Nanobody design against a putative peroxiredoxin

The target is a putative peroxiredoxin: MATIKVGDAAPQGTFNYVPYSPELESGAACGIPVKLNIDEWKGKKVVLISVPGAFTPTCHVNHIPPYLEKFEEFKAKGVDVIAVLAANDAFVMSGWGRFLGFKDKILALSDTGAEWSKALGLTVDLSAVGFGTRTARYAIVLDDLKVKYLGVEPERGVTVSGAEAVLAAL

The starting nanobody, numbered sequentially rather than by an antibody scheme: QVQLQESGGGLVQAGGSLRLSCTTSGFTDDNYLVSWFRQAPGEEREFVGRILVLGGEIRYADSVKGRFTISRDNAKNTFYLQMNSLKTEDTAVYYCAALDLEWFILYWGQGTQVTVSS

The two are predicted to dock like this:
């Protein structure tokens, strides 16, 4: 159950990620994970998309690719950052972003331990079946660190967290 | 909409047998797994066994191996937990759970009480 609503300030926190560089595309280099503090997005319009896991069927095929396809439409609406997060570690997220072709357009972030999503009340507990605590499927738009849109998927499907729904709400 | 319904719980004497059922609905393919868990009062939930529906691979917790058996009714989306040689320590609420492997959504049944008397 979400504890955050439109109008609230985004909770503080950090993500881990591997910054994009062209040399990573060869597969011979892994890069180095660094931290991204949420305060770095002060003054920016940010679209964050959360998925239960990198490389999982719906995330990989249906949910995330449309954000890349519509990247220019998001930029035309004033979006400064598009980022995808999951509880996977930064190396897994980096590899997944490369596979999907994110390059320097979309950030692939590790919400390590699902800690940031937990502060929003947006986790799913899959520990009983061997996947640990994961982030829920949601999209959130931050404008100067304030929540302007929140779309949490209540069941199977990509509806309120999909690229079209978020774009229409901008 | 996915739903799970357990049935078959009750009171049984030690050494006896009981069969639990878990009926699943709302899945359109076999790309999910069904797990059985149990929880005694004041204790953490304990894994009992699971079946990967696609392919039928089954795994059991060490505490129930040789006594409990999971099976599926191929004509219906019903999964069974056959519990033999029951002990008083098997007393618990038994839950079935299903993980949709496409959407990563974990569904829980409401639970069914099994009480093993001495």
């Amino acid at each position: 159950m979400a504890t955050i609503k439109v109008g609230d300030a985004a909770p503080q926190g950090t993500f881990n990620y591997v910054p994009y560089s062209p040399e990573l595309e060869s597969g011979a280099a892994c890069g180095i994970p660094v931290k991204l503090n949420i305060d770095e997005w002060k003054g920016k319009k940010v679209v964050l998309i959360s998925v239960p896991g990198a490389f999982t069927p719906t995330c990989h095929v249906n949910h995330i690719p449309p954000y890349l396809e519509k990247f220019e439409e998001f930029k035309a609406k004033g979006v400064d950052v598009i980022a995808v997060l999951a509880a996977n570690d930064a190396f897994v997220m980096s590899g997944w972003g490369r596979f999907l072709g994110f390059k320097d357009k979309i950030l692939a972030l590790s919400d390590t331990g699902a800690e940031w999503s937990k502060a929003l009340g947006l986790t799913v507990d899959l520990s009983a079946v061997g996947f640990g605590t994961r982030t829920a499927r949601y999209a959130i738009v931050l404008d100067d660190l304030k929540v302007k849109y929140l779309g949490v998927e209540p069941e199977r499907g990509v509806t309120v967290s999909g690229a079209e729904a978020v774009l229409a709400a901008l | 909409q996915v739903q799970l319904q357990e049935s078959g719980g009750g009171l049984v004497q030690a050494g006896g047998s009981l069969r639990l059922s878990c009926t699943t609905s709302g899945f359109t393919d076999d790309n999910y797994l069904v797990s059985w868990f149990r929880q005694a009062p004041g204790e953490e939930r304990e894994f009992v066994g699971r079946i990967l529906v696609l392919g039928g691979e089954i795994r059991y917790a060490d505490s129930v191996k040789g006594r409990f058996t999971i099976s599926r009714d191929n004509a219906k989306n019903t999964f069974y937990l056959q519990m033999n040689s029951l002990k008083t320590e098997d007393t618990a609420v038994y839950y079935c759970a299903a993980l949709d492997l496409e959407w990563f959504i974990l569904y829980w049944g409401q639970g069914t009480q099994v009480t093993v008397s001495s």

All structures and binding effects here are computed rather than measured, and would need experiments to confirm them.

1. Would trading the starting design for one with Asp100Gly and Tyr107Arg improve binding? No, the prediction is a large setback. In the binder's CDR3 loop, Asp100 forms a salt bridge with target Arg156, while Tyr107 grazes target Glu155 and Arg156. The variant cannot be placed reliably on the target. Glycine may loosen the loop, and the new arginine may repel target Arg156, but their effects cannot be separated. The starting sequence remains the working design.

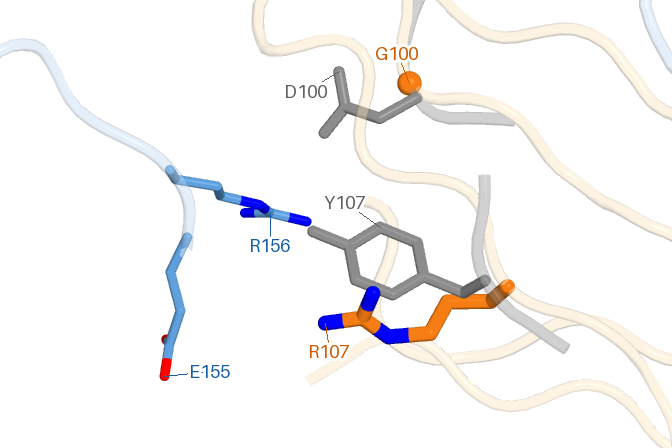
Asp100Gly and Tyr107Arg near target Glu155 and Arg156, with old side chains in gray, new ones in orange and target residues in blue. Each close-up shows one of several predicted models, with close polar atoms joined by dashes; the text goes by what most predictions agree on, which may be fewer bonds.

2. What are Phe27Asp and Leu99Met likely to do to binding? They are predicted to diminish it sharply. Phe27 in CDR1 only brushes target Arg156, whereas Leu99 in CDR3 rests against the hydrophobic target residues Val129 and Phe131. No convincing complex emerges after the change. Perhaps the aromatic ring supports CDR1, or branched leucine fits that patch better than methionine. Neither substitution is kept.

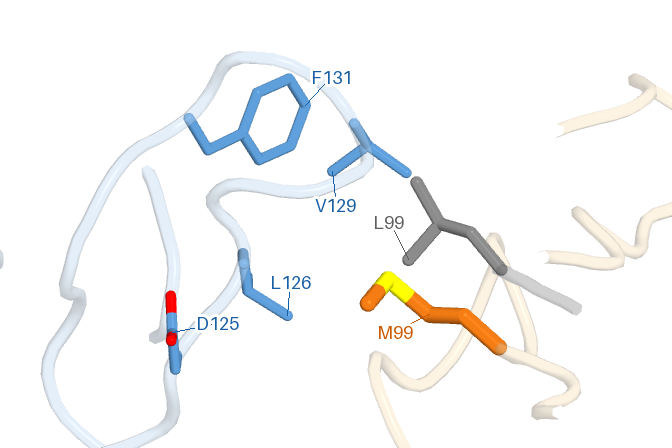
Leu99Met beside target Asp125, Leu126, Val129 and Phe131.

3. Is it true that Phe104Met would impair recognition of the target? No, recognition is predicted to improve. At this CDR3 position, phenylalanine and methionine both nestle among target Pro52, Thr56, Leu126 and Phe131. What is new is a hydrogen bond from the backbone of binder Trp103 to target Arg137. Flexible methionine may fill this largely nonpolar site while letting the neighboring backbone settle. Met104 enters the working design.

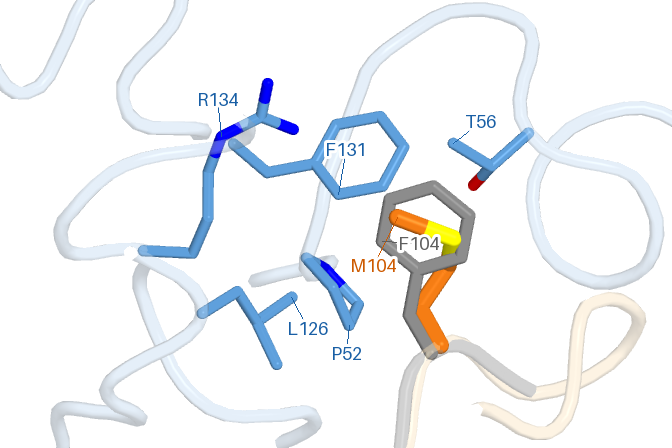
Phe104Met among target Pro52, Thr56, Leu126 and Phe131.

4. Does Leu101Val with Met104Gly improve binding, or is it a liability? It is a serious liability in the model, leaving no dependable bound arrangement. Binder Leu101 has only marginal contact with target Pro57, but Met104 occupies the site lined by target Pro52, Thr56, Leu126 and Phe131. Glycine has no side chain to put there, which is the likelier cause, although valine may contribute. Both are discarded.

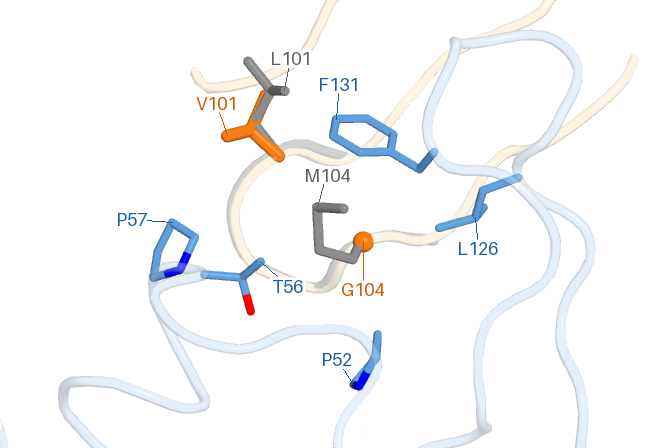
Met104Gly and Leu101Val, laid onto the earlier design's pose, with target Pro52, Thr56, Pro57, Leu126 and Phe131.

5. What would you expect from Thr28Trp and Trp103Glu? Expect roughly unchanged binding. In CDR1, Trp28 leans on target Arg156, which threonine hardly reaches. In CDR3, Trp103 lies against target Thr58, Arg156, Gly157 and Val158. Glu103 covers less of that surface but adds a salt bridge to target Arg137 and hydrogen bonds to Thr58 and the Gly157 backbone. Elsewhere, binder Asp29 and Glu102 gain contact with target Arg156 while Gly26 and Ile105 lose it, and binder Leu99 leaves target Phe131. Gains and losses may cancel, and the working design stays as it is.

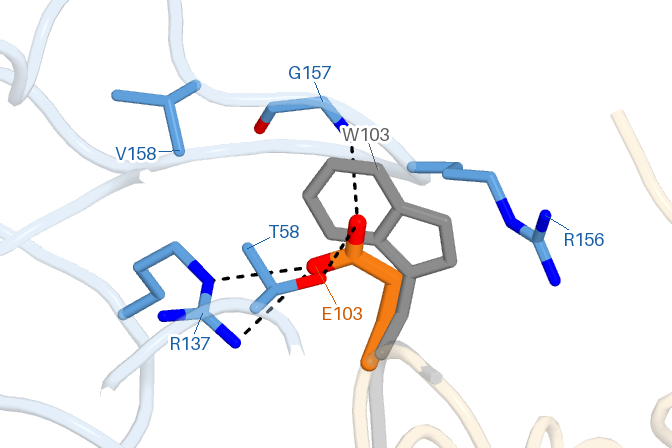
Trp103Glu with target Thr58, Arg137, Arg156, Gly157 and Val158.

6. Suppose Trp103His and Leu106Met are introduced: what happens to binding? It is predicted to weaken greatly, with no trustworthy complex to inspect. Histidine offers less surface than tryptophan to target Thr58 and the Arg156 loop, and no negative charge for target Arg137 in exchange. Methionine might also disturb the fit of binder Leu106 against target Leu126 and Val129. Either could be responsible, and neither is retained.

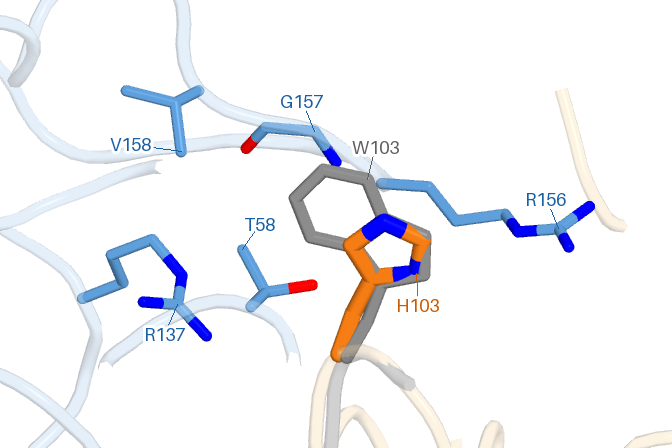
Trp103His beside target Thr58, Arg137, Arg156 and Gly157.

7. Would switching to the Asp100Trp and Leu101Met variant strengthen binding? No, it is computed to be a sideways move. Binder Trp100 lies against target Arg156 in place of the aspartate's salt bridge, and Met101 skims target Pro57 just as leucine does. Binder Trp103 loses contact with target Val158. Aromatic rings can pair well with arginine, which may be why this salt bridge appears replaceable. The working design is unchanged.

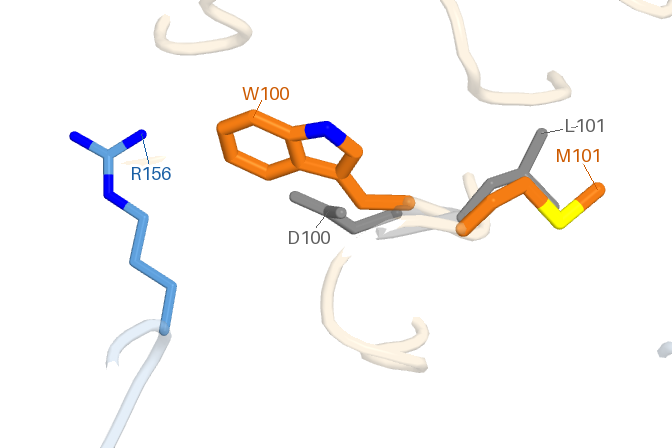
Asp100Trp and Leu101Met with target Arg156.

8. What are Glu102Leu and Trp103Leu likely to do? They are expected to diminish binding severely. The backbone of binder Glu102 hydrogen-bonds to target Thr58, and that of Trp103 to target Arg137, but the variant finds no reliable position. Leucine could in principle make the same backbone bonds, so the trouble may lie in placing purely nonpolar side chains at a polar site while giving up tryptophan's broad surface. The pair is dropped.

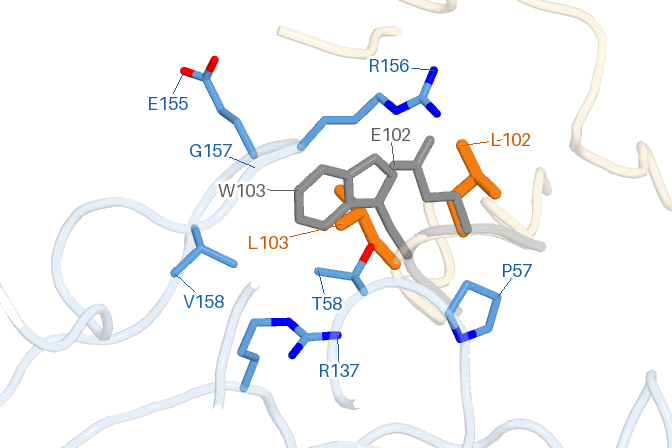
Glu102Leu and Trp103Leu near target Pro57, Thr58, Arg137 and Arg156.

9. Leu106Val with Tyr107Leu would impair recognition: true or false? True, and the predicted loss is large. Binder Leu106 sits against target Leu126 and Val129, while Tyr107 only just meets target Arg156. Shorter valine may fall short of the hydrophobic patch, or leucine at 107 may alter the base of CDR3, but the modelled complex is too uncertain to say. Neither goes forward.

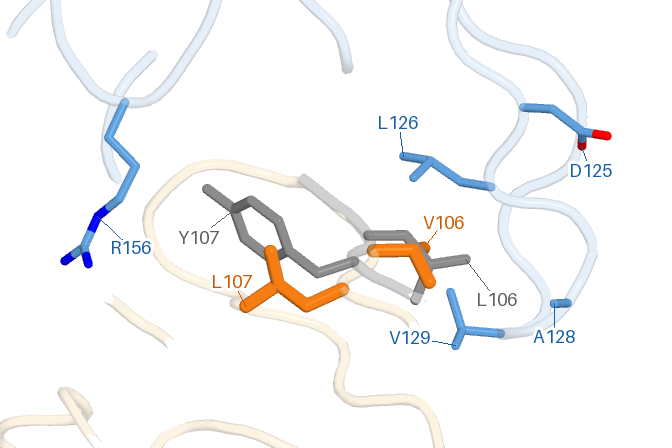
Leu106Val and Tyr107Leu with target Leu126, Ala128, Val129 and Arg156.

10. Do Glu102Asn and Trp103Asp help binding or hinder it? They help, according to the prediction. Binder Asn102 preserves the backbone hydrogen bonding to target Thr58. Asp103 gives up tryptophan's reach to target Val158 but still presses on Thr58 and Arg156. It forms a salt bridge with target Arg137 in place of the backbone bond, and hydrogen-bonds to Thr58 and the Gly157 backbone. Binder Asp100 also gains packing against target Arg156. A compact carboxylate seems well matched to this cluster of hydrogen-bond donors, though the gain belongs to the pair. Both join the working design.

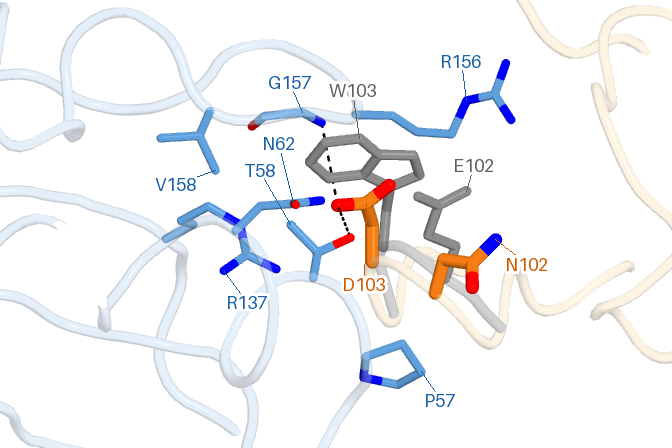
Glu102Asn and Trp103Asp with target Thr58, Arg137, Arg156 and Gly157.

11. What would you expect if Leu33Glu and Leu101Phe were applied? Expect stronger binding, probably. In CDR1, residue 33 remains at the fringe of target Val129. In CDR3, Phe101 exchanges leucine's faint contact with target Pro57 for packing against target Phe131, while binder Asp100 loses its added packing on target Arg156. The meeting of aromatic rings is a plausible source of the gain, but this round does not isolate it. Both substitutions are carried forward.

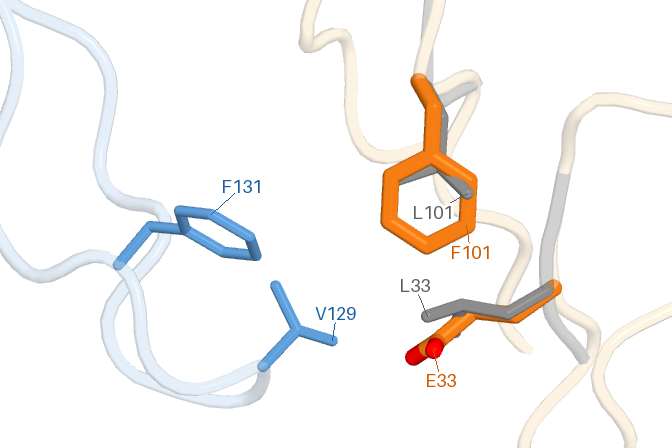
Leu101Phe and Leu33Glu beside target Val129 and Phe131.

12. Suppose the binder takes on Ile105Trp and Tyr107Glu: what follows? The model suggests little change in binding. Binder Ile105 contacts target Arg156, and the larger tryptophan extends to Glu155 as well. Glu107 has no lasting contact where tyrosine grazes target Arg156, and binder Asp100 regains its packing on that arginine. Extra bulk along this charged loop seems to bring little, and the pair is not adopted.

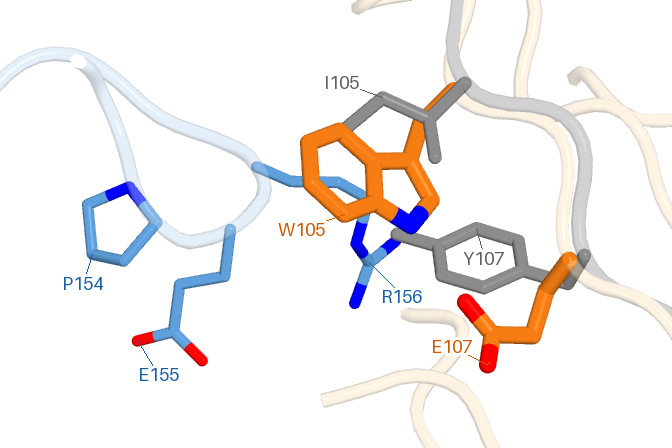
Ile105Trp and Tyr107Glu near target Pro154, Glu155 and Arg156.

13. Would replacing the working design with the Asp103Trp and Met104Leu variant improve binding? No, it is a major predicted setback. Tryptophan again spreads over target Thr58, Arg156, Gly157 and Val158, but aspartate's hydrogen bonds and salt bridge to target Arg137 disappear. Leu104 touches the same target residues as methionine, and a new hydrogen bond from binder Tyr107 to target Glu155 does not make up the difference. The lost polar contacts probably matter, and leucine's branched shape may add to the cost. Both are set aside.

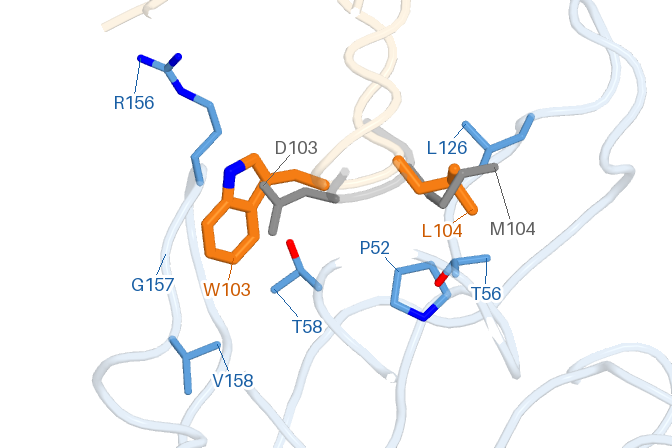
Asp103Trp and Met104Leu with target Pro52, Thr56, Thr58, Leu126 and Arg156.

14. What is Leu106Asn likely to do to binding? The prediction is that it diminishes it. In the working design, Leu106 rests on target Val129, whereas asparagine only brushes target Leu126 and Val129. A polar amide is presumably a poor partner for these hydrocarbon side chains. Since the substitution comes alone, the loss can be assigned to this position, and leucine stays.

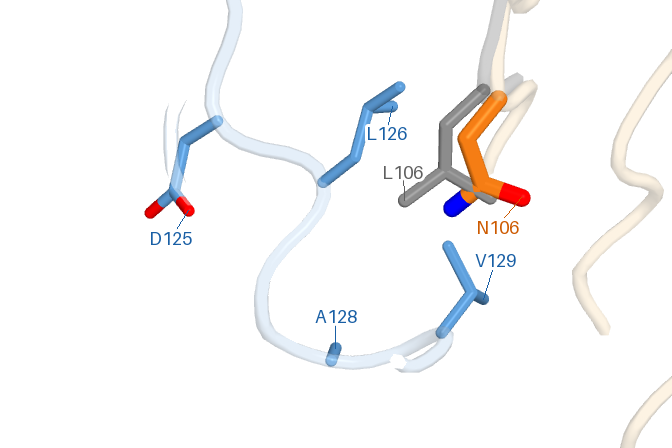
Leu106Asn beside target Asp125, Leu126, Ala128 and Val129.

15. Is it fair to say that Gly26Asp would impair recognition? No, computed recognition holds steady. This CDR1 residue hydrogen-bonds to target Arg156 through its backbone, and aspartate does so just as glycine does. The added charge forms no salt bridge, suggesting that an acid needs suitable geometry as well as a nearby arginine. The working design keeps Gly26.

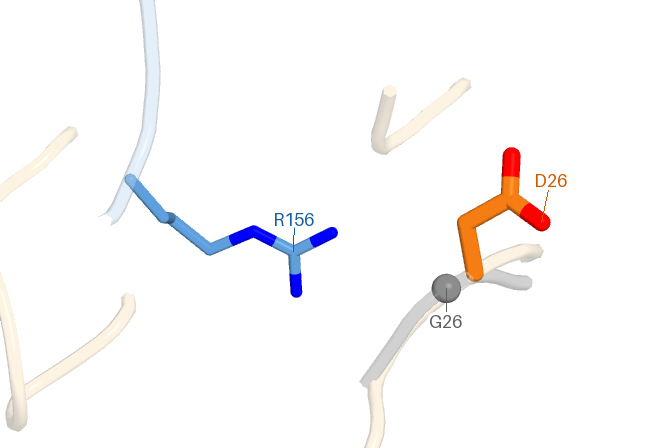
Gly26Asp next to target Arg156.

16. Is Asp103Ser an asset or a liability? It is a predicted liability. Serine stays against target Arg156 and makes a hydrogen bond from its backbone to target Arg137. However, it loses the salt bridge, the contacts with target Thr58 and the hydrogen bond to the target's Gly157 backbone. Being small and polar is apparently not enough, which points to the carboxylate itself. Asp103 is retained.

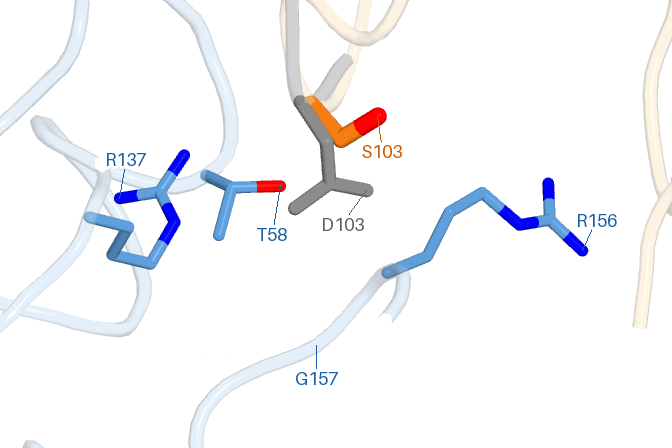
Asp103Ser with target Thr58, Arg137, Arg156 and Gly157.

17. What would you expect from Asp103Tyr? Expect weaker binding, most likely. Tyrosine lies against target Thr58, Arg156 and Gly157, its backbone bonds to target Arg137, and binder Tyr107 gains a hydrogen bond to target Glu155. Yet aspartate's salt bridge and side-chain hydrogen bonds are gone, and aromatic packing seems unable to repay their loss. The substitution is not kept.

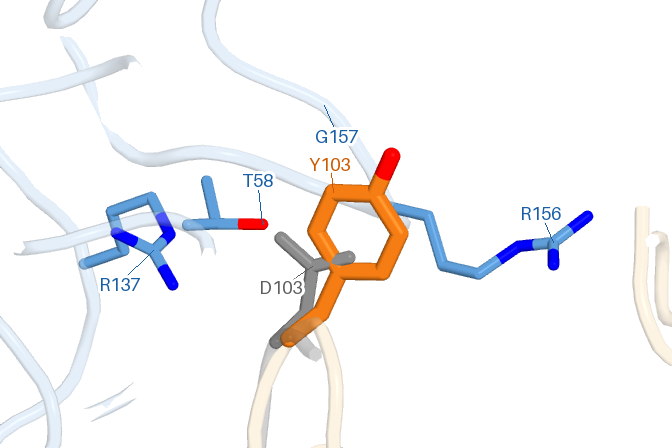
Asp103Tyr with target Thr58, Arg137, Arg156 and Gly157.

The best design overall is the one from round 11, carrying Leu33Glu, Leu101Phe, Glu102Asn, Trp103Asp and Phe104Met. It is predicted to bind far better than the starting nanobody, and its interface is modelled with confidence.

Its sequence is: QVQLQESGGGLVQAGGSLRLSCTTSGFTDDNYEVSWFRQAPGEEREFVGRILVLGGEIRYADSVKGRFTISRDNAKNTFYLQMNSLKTEDTAVYYCAALDFNDMILYWGQGTQVTVSS

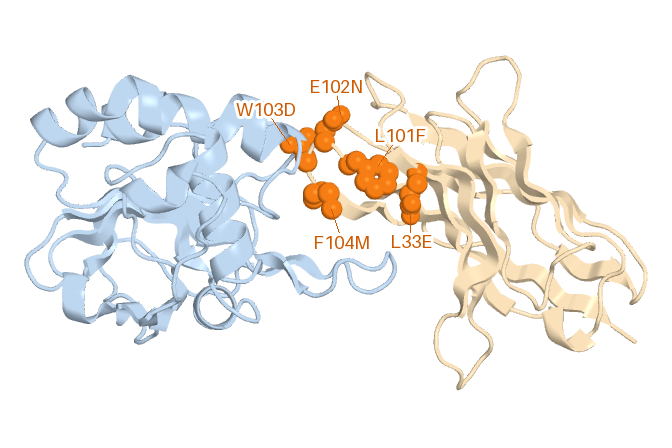
The whole final complex, with the target in pale blue, the binder in pale orange and side chains that differ from the start as orange spheres.

What, then, does this target want from a binder? The predictions favor a CDR3 that serves both a polar site and a hydrophobic patch. At the polar site, they prefer aspartate at binder position 103, linking target Arg137, Thr58 and the Gly157 backbone, while the backbone of binder residue 102 also holds Thr58. Glutamate at 103 makes similar contacts, but gives no net gain in the pairing tried.

On the hydrophobic side, they favor methionine at binder position 104 among target Pro52, Thr56, Leu126 and Phe131, and leucine at 106 against target Val129. Binder Leu99 and Phe101 add cover around target Phe131, though their separate contributions are untested, and framework residues Phe37 and Trp108 rest on target Ala128. Binder positions 26, 100 and 105, near target Arg156, accept some changes without predicted benefit.

The predictions argue most directly against serine or tyrosine at 103 and asparagine at 106. Paired substitutions also counsel caution with glycine at 100 or 104, with histidine, leucine or a return to tryptophan at 103, and with exchanging Leu99, Met104 or Leu106 merely because another side chain is similarly hydrophobic.